The binder covered a surface of an ankyrin repeat protein from leotiomyceta where acidic side chains, exposed backbone and hydrophobic patches were spread over several helices and their connecting loops.

Target sequence: MADDEGASPRELVVEACRRDQPHLIEQVLDSMNEKSNEEVAQFFNQVTDALGNHALHICATYGSYDVMDALFDIQYFECDPLTRADKDSPLHIAVRYANEKDEELGTEMVKMMCEAGCDPRVRNKHGQKPADLVFNKPEIKQTLQQAEYILAEGIQNDADNGSEHDSASDSE

The starting design, a 75-residue minibinder: GEEERRKRREKAVRRLKRYMRKFFERYGLENGVGIGAEFLRVHLKHLDEKTEEALRKQYEKTVKLLEKLDKEAKQ

In silico complex, binder last:
């Protein structure tokens, strides 16, 4: 009887995100080893707590860096879910974590999220980007602004000179 | 120490590959390749020579991987 009352995969993901226990993520992934990458991603992308917070929101709220790292290794994992109430992205919450709880860990989460392709240009319900929430933390602000620049310019290379490359036929 | 530097190097190499793959998945081949180049440009000035070499090698390997994946997705 009691053996059948173990935590569901959803509950394990939420617990992992709250307590920074990446082995629980691995356990859930192992239980899904016969599913496609898309099916695995769909499961993780749909997980929410009772308030409608997605896995990355929960990780950012609790500083669960190692679980966040594991989640970003999931192919097709969604980087920019929005909270129900304020339409915050995970980056918004990581900035609040840095402002209010732990600047060093918050900075590392912001860097990891930007490297995973989380979009620093998302505006929440109040019209704020993650960088707008930064309170006197130049490294975080610079990290977010760099990521915004990269996405706005595409990649800092010949992409902004696209038509100039066609003139290479003039190299006679 | 040396063990800590090796551990950071291995983490940096994995992060570069992930960065390039995530951008490939979301923004396509040219952006996946390009974001890897930008990662190197931004981070190499802060890294030792062994880590720089490992990152450059991983970049080249990952470009080839993404080109293969892109070709397969278009068939």
């Amino acid at each position: 009887m009691a053996d059948d009352e173990g935590a569901s995969p959803r509950e394990l993901v939420v617990e992992a995100c709250r307590r920074d226990q990446p082995h629980l993520i691995e356990q859930v992934l192992d239980s899904m080893n016969e599913k496609s990458n898309e099916e695995v991603a769909q499961f993780f992308n749909q997980v929410t707590d009772a308030l409608g917070n997605h896995a990355l929101h929960i990780c950012a709220t609790y500083g669960s860096y190692d679980v966040m790292d594991a989640l970003f290794d999931i192919q097709y994992f969604e980087c920019d879910p929005l909270t129900r109430a304020d339409k915050d992205s995970p980056l918004h919450i990581a900035v609040r974590y840095a402002n209010e709880k732990d600047e060093e860990l918050g900075t590392e989460m912001v860097k990891m999220m930007c490297e995973a392709g989380c979009d620093p240009r998302v505006r929440n319900k109040h019209g704020q980007k993650p960088a707008d929430l930064v309170f006197n933390k130049p490294e975080i602000k610079q990290t977010l602004q760099q990521a915004e620049y990269i996405l706005a310019e595409g990649i800092q290379n010949d992409a902004d000179n696209g038509s100039e490359h066609d003139s290479a036929s003039d190299s006679e | 120490g040396e063990e800590e530097r090796r551990k950071r190097r291995e983490k940096a190499v994995r992060r570069l590959k992930r960065y390039m793959r995530k951008f490939f998945e979301r923004y396509g081949l040219e952006n996946g390749v390009g974001i890897g180049a930008e990662f190197l440009r931004v981070h190499l000035k802060h890294l030792d020579e062994k880590t720089e070499e490992a990152l450059r090698k991983q970049y080249e390997k990952t470009v080839k991987l993404l080109e293969k994946l892109d070709k397969e997705a278009k068939q």

All structures and outcomes here were computed, and none was measured at the bench. Each design was made from the best one so far, called the template, and compared with it. Of the residues named below, those numbered up to 45 belong to the binder, and those from 65 onward to the target.

The first design put tyrosine in place of Lys11, which had no steady partner, and serine in place of Arg21, which grazed the target's Gln75. It came out behind in the prediction. The binder could not be placed reliably, and the sparse original contacts did not explain why.

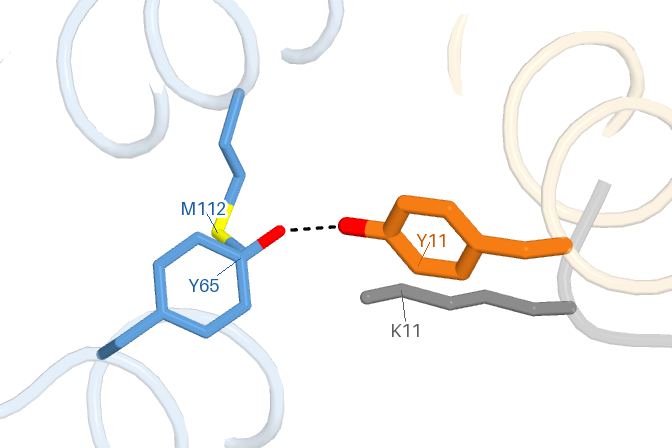
Tyrosine (orange) in place of Lys11 (gray), with target residues Tyr65 and Met112 in blue. Dashes in these pictures mark polar contacts in a single prediction; the text counts only contacts that most of the models share.

The second had glutamine in place of Tyr19, which lay against the target's Glu115, and tyrosine in place of Ile35, which met Ile150 and Ile155. Predicted affinity fell sharply. No dependable pose emerged; the lost ring at 19 or the added bulk at 35 may have spoiled the fit.

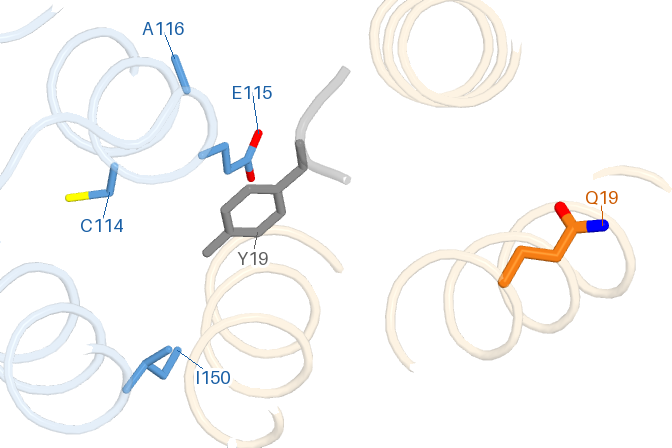
Glutamine in place of Tyr19, overlaid on the template's pose, with target Glu115 and Ile150.

Next came tyrosine in place of Arg15, which formed a salt bridge with Glu115, and valine in place of Tyr27, which rested on Leu151. Computed binding went far down. The binder's position was uncertain, but losing a charge pair and shortening a hydrophobic side chain were both plausible causes.

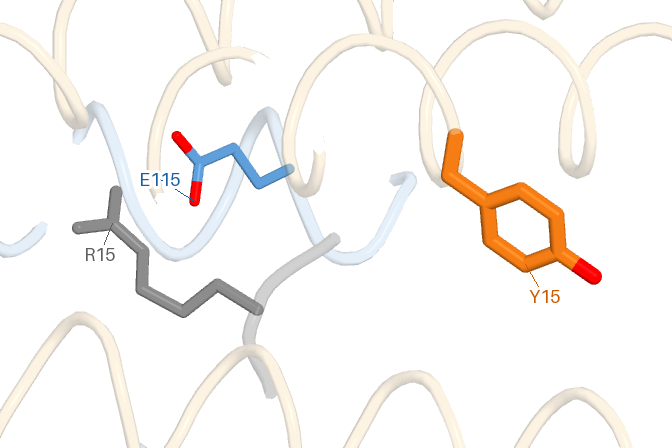
Tyrosine in place of Arg15, overlaid on the template's pose, with target Glu115.

The binder's Arg18 paired with Asp69 and Asp73, hydrogen-bonded to the Asp69 backbone and leaned on Phe72. Valine in its place was combined with tryptophan in place of Ile35, the neighbor of Ile150 and Ile155. The design badly underperformed in silico and had no trustworthy pose. Tryptophan may have been too large, though its effect was not isolated.

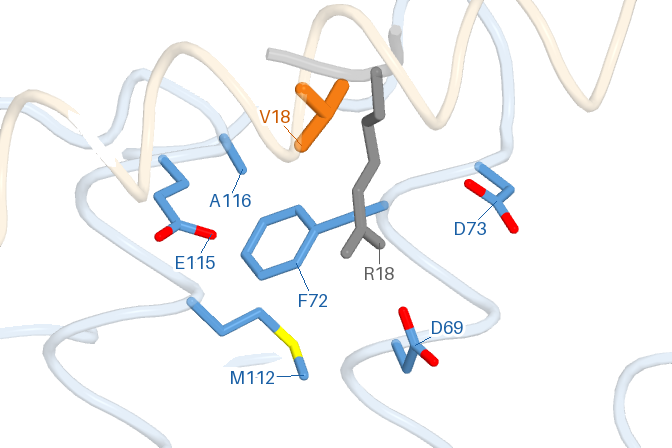
Valine in place of Arg18, overlaid on the template's pose, with target Asp69, Phe72 and Asp73.

The fifth design carried glutamate in place of Arg14, another partner of Asp69 and Asp73, and lysine in place of Arg26, which engaged Asp80 and the Gly117 backbone. The pair was predicted to diminish binding. New contacts could not be assigned, but the aspartates would probably repel glutamate, and lysine offers fewer hydrogen bonds than arginine.

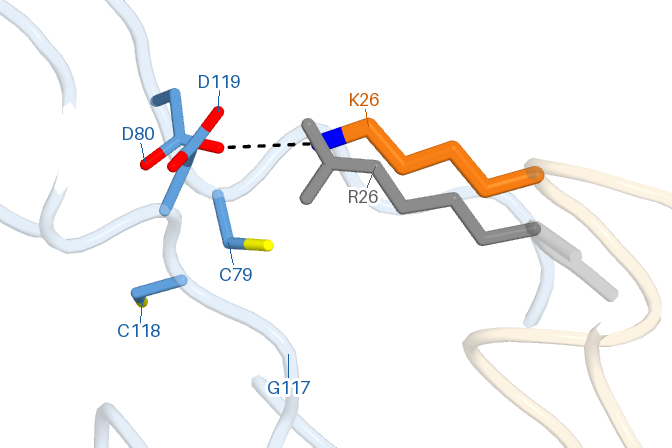
Lysine in place of Arg26, with target Asp80, Gly117 and Asp119.

Asparagine in place of Arg14 altered the same partner of Asp69 and Asp73, while arginine in place of Ile35 altered the residue facing Ile150 and Ile155. This design came out far behind in the prediction, with its placement unresolved. It had removed a positive charge from an acidic patch and added one at a hydrophobic patch, both likely costs.

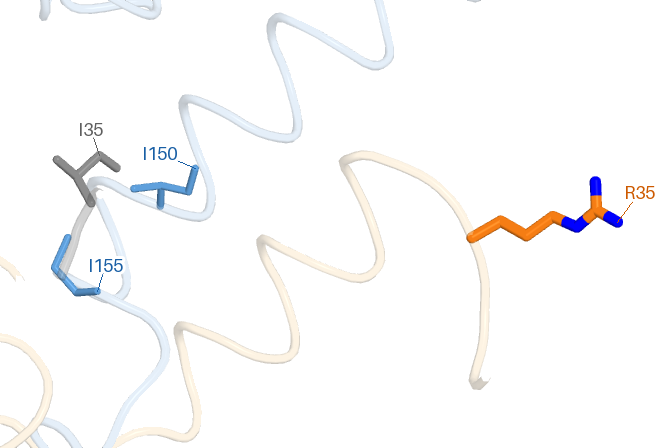
Arginine in place of Ile35, overlaid on the template's pose, with target Ile150 and Ile155.

The seventh design set tyrosine in place of Arg14, beside the two aspartates, and histidine in place of Tyr19, beside Glu115. Predicted affinity fell. Without a reliable model of the complex, the loss of Arg14's salt bridges was only a possible explanation.

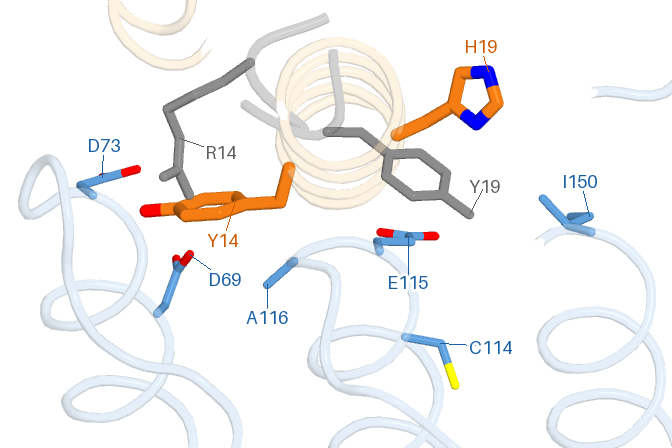
Tyrosine in place of Arg14 and histidine in place of Tyr19, overlaid on the template's pose, with target Asp69, Asp73 and Glu115.

Valine in place of Arg18, the partner of Asp69, Phe72 and Asp73, was then joined by methionine in place of Lys22. That lysine hydrogen-bonded to the backbone of Phe72 and Ile74 and touched Ala116. Computed binding went down steeply, and no clear pose was found. Neither new side chain could donate hydrogen bonds, which may have mattered.

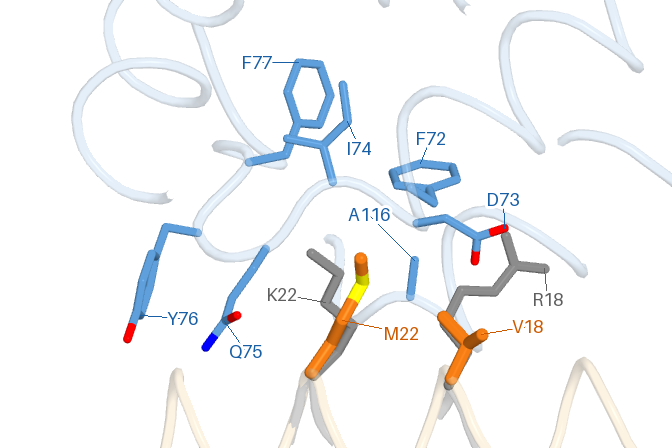
Methionine in place of Lys22 and valine in place of Arg18, overlaid on the template's pose, with target Phe72, Asp73 and Ile74.

The ninth design had a single mutation, asparagine in place of Arg18, again at the contact with Asp69, Phe72 and Asp73. It was predicted to boost binding greatly and became the template. Asn18 only brushed Phe72 and Gln75, but the binder shifted. Arg15 left Glu115 for Asp69 and Phe72, while Tyr19 parted from Glu115 and Lys22 from Ala116. The shorter side chain probably made room for Arg15 to take over the site. Valine was short too, but it was nonpolar and had never been tried alone.

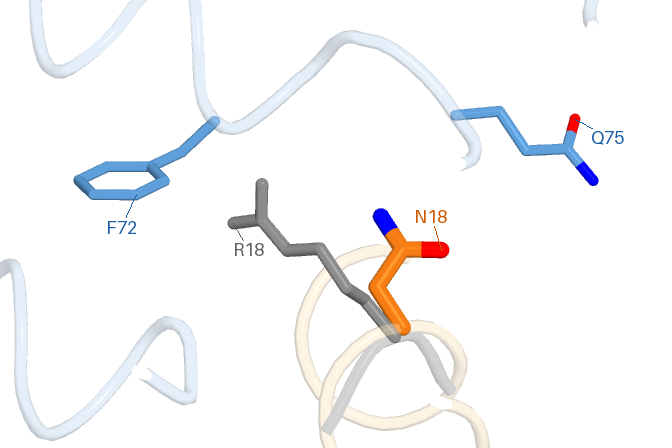
Asparagine in place of Arg18, with the earlier binder overlaid on the new pose beside target Phe72 and Gln75.

In this template Arg14 formed a salt bridge with Asp73. With isoleucine in its place, predicted affinity fell a long way. Ile14 lay against Asp73 and Gln75, Lys11 picked up Asp73, and Asn18 hydrogen-bonded to the backbone of Ile74 and Tyr76. These gains apparently could not substitute for arginine at position 14.

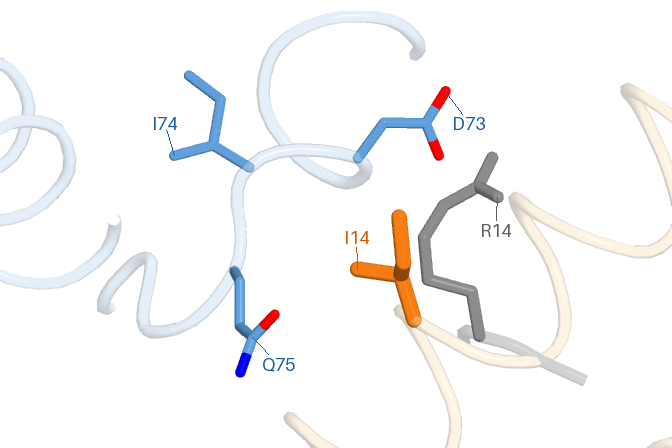
Isoleucine in place of Arg14, with target Asp73, Ile74 and Gln75.

The eleventh design had leucine in place of Arg21, now against Tyr76, and valine in place of Glu38, against Ile150 and Glu153. It outperformed the template in silico, and both mutations were carried forward. Leu21 settled on Gln75, and Val38 kept the glutamate's neighbors. Removing a negative charge beside Glu153 may have helped, although neither mutation was tested separately.

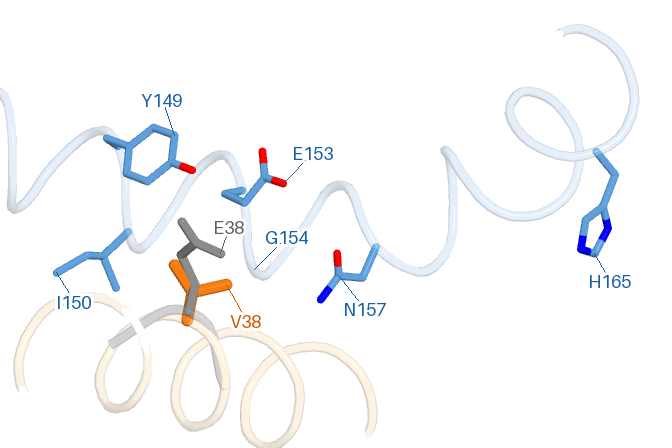
Valine in place of Glu38, with target Tyr149, Ile150 and Glu153.

Threonine in place of Lys22, which by then touched Cys79 and Gly117 and paired with Asp80, came with arginine in place of His43, which met Glu115. Computed binding went down. Arg43 formed a salt bridge with Glu115 and Arg26 gained a hydrogen bond to the Gly117 backbone, but Thr22 merely skimmed Gly117. Hydrogen bonds from Arg15 to Phe72 and from Arg41 to Tyr149 disappeared. Lysine's reach and charge may have been worth more than the new contacts.

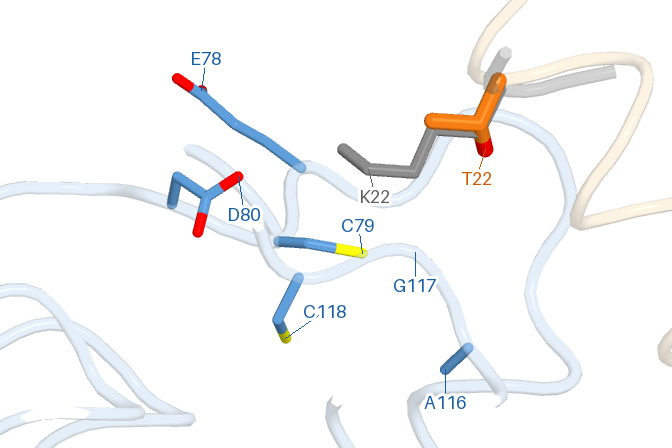
Threonine in place of Lys22, with target Cys79, Asp80 and Gly117.

The thirteenth design put asparagine in place of Arg14, the partner of Asp73, and arginine in place of Tyr19, which covered Gly117. It came out far behind in the prediction. Arg19 touched Gly117 and hydrogen-bonded to the Glu115 backbone, while Asn14 hardly reached Asp73, which Lys11 engaged instead. Arg15 and Tyr27 lost hydrogen bonds to Phe72 and Arg121 respectively, and His43 left Glu115. Given the result with isoleucine, losing Arg14 probably contributed.

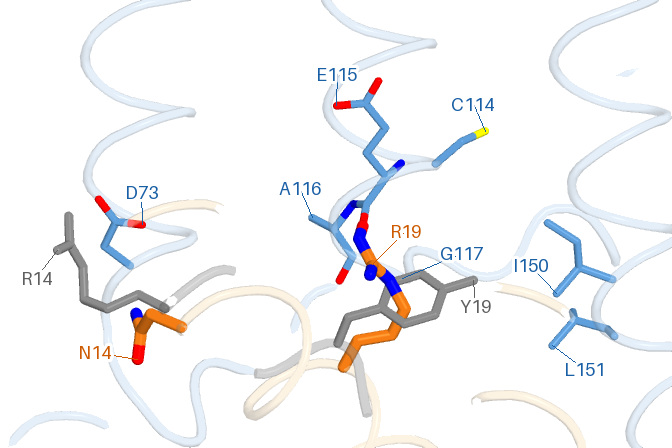
Arginine in place of Tyr19 and asparagine in place of Arg14, with target Asp73, Glu115 and Gly117.

Valine in place of Arg15, which held Asp69, Phe72 and Asp73, was paired with histidine in place of Arg26, which bridged Asp80 and Asp119. Together they were predicted to diminish binding severely. The binder no longer had a well-defined position, perhaps because salt bridges at two acidic patches went at once.

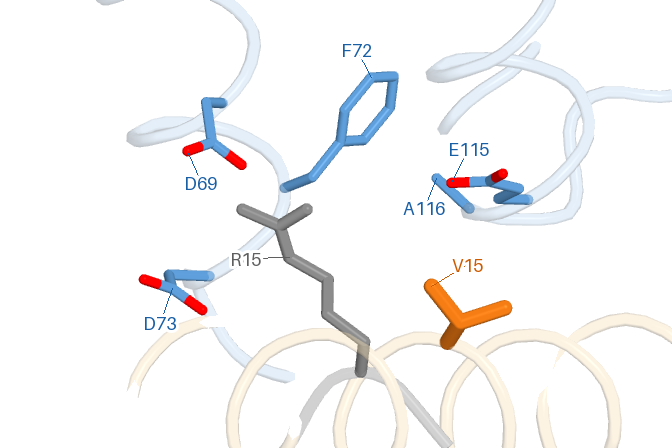
Valine in place of Arg15, with target Asp69, Phe72 and Asp73.

Another design used leucine in place of Ile35, which contacted Leu151, Gly154 and Ile155, and lysine in place of Arg41, which bonded to Tyr149 and Glu153. It underperformed by a wide margin in silico, leaving the new contacts uncertain. Since hydrophobicity and charge were conserved, side-chain shape or hydrogen-bond geometry probably mattered at one or both positions.

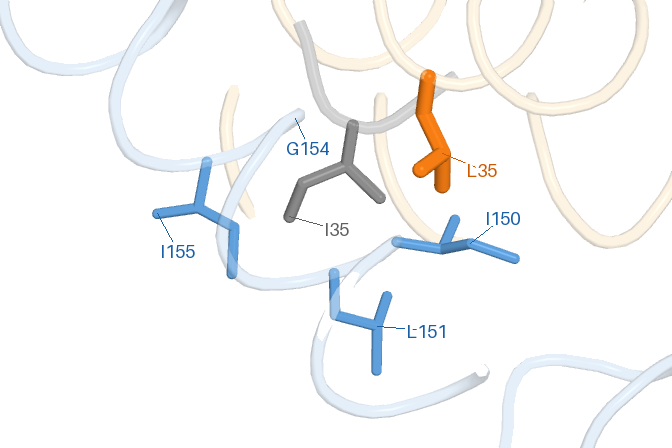
Leucine in place of Ile35, with target Leu151, Gly154 and Ile155.

The sixteenth design had methionine in place of Phe23, which rested on Gly117 and Leu151, and proline in place of Lys45, a loop residue with no lasting target contact. Predicted affinity rose, and both mutations were kept. Met23 retained the same partners, Pro45 gained none, and Lys22 drew away from Gly117. The contacts did not explain the gain, though a more adaptable side chain or a stiffer loop might.

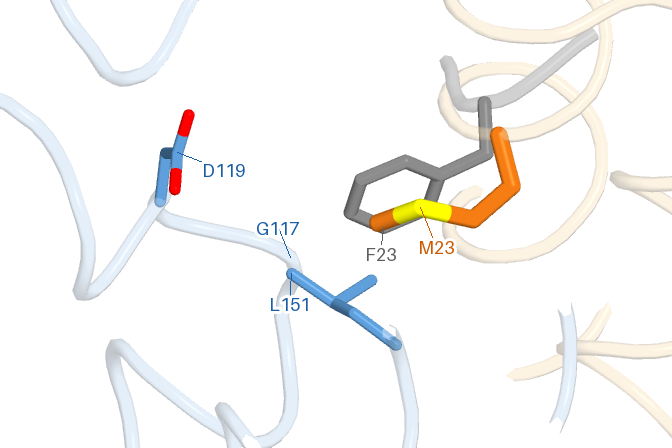
Methionine in place of Phe23, with target Gly117, Asp119 and Leu151.

That design was the best overall. Carrying Asn18, Leu21, Met23, Val38 and Pro45, it came out far ahead of the start in the prediction, with a confidently modelled interface.

Its sequence: GEEERRKRREKAVRRLKNYMLKMFERYGLENGVGIGAVFLRVHLPHLDEKTEEALRKQYEKTVKLLEKLDKEAKQ

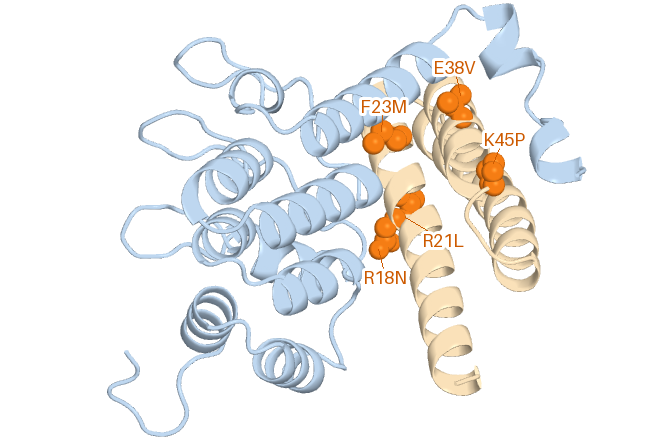
The final complex, with the target pale blue, the binder pale orange and the side chains that differ from the start as orange spheres.

Against this target, the predictions favored a first helix that placed positive charges precisely: Arg14 at Asp73, Arg15 at Asp69, Asp73 and Phe72, and Arg26 at Asp80, with support from Lys11 at Asp69. Position 18 did much better with a small polar asparagine than with another arginine, the only gain traced to a single mutation. Lys22 reached Cys79, while Tyr19, Met23 and Tyr27 supplied aromatic or hydrophobic cover for Gly117, Leu151 and Ile155.

On the second helix, the predictions favored hydrophobic Ile35, Val38, Phe39 and Val42 over the target's surface around Ile150 and Leu151, with Arg41 pairing with Glu153. They argued most directly against replacing Arg14. Designs that changed Arg15, Tyr19, Lys22, Arg26 or Ile35 also consistently fell behind, even with conservative substitutions, although each of those mutations was tested only alongside another.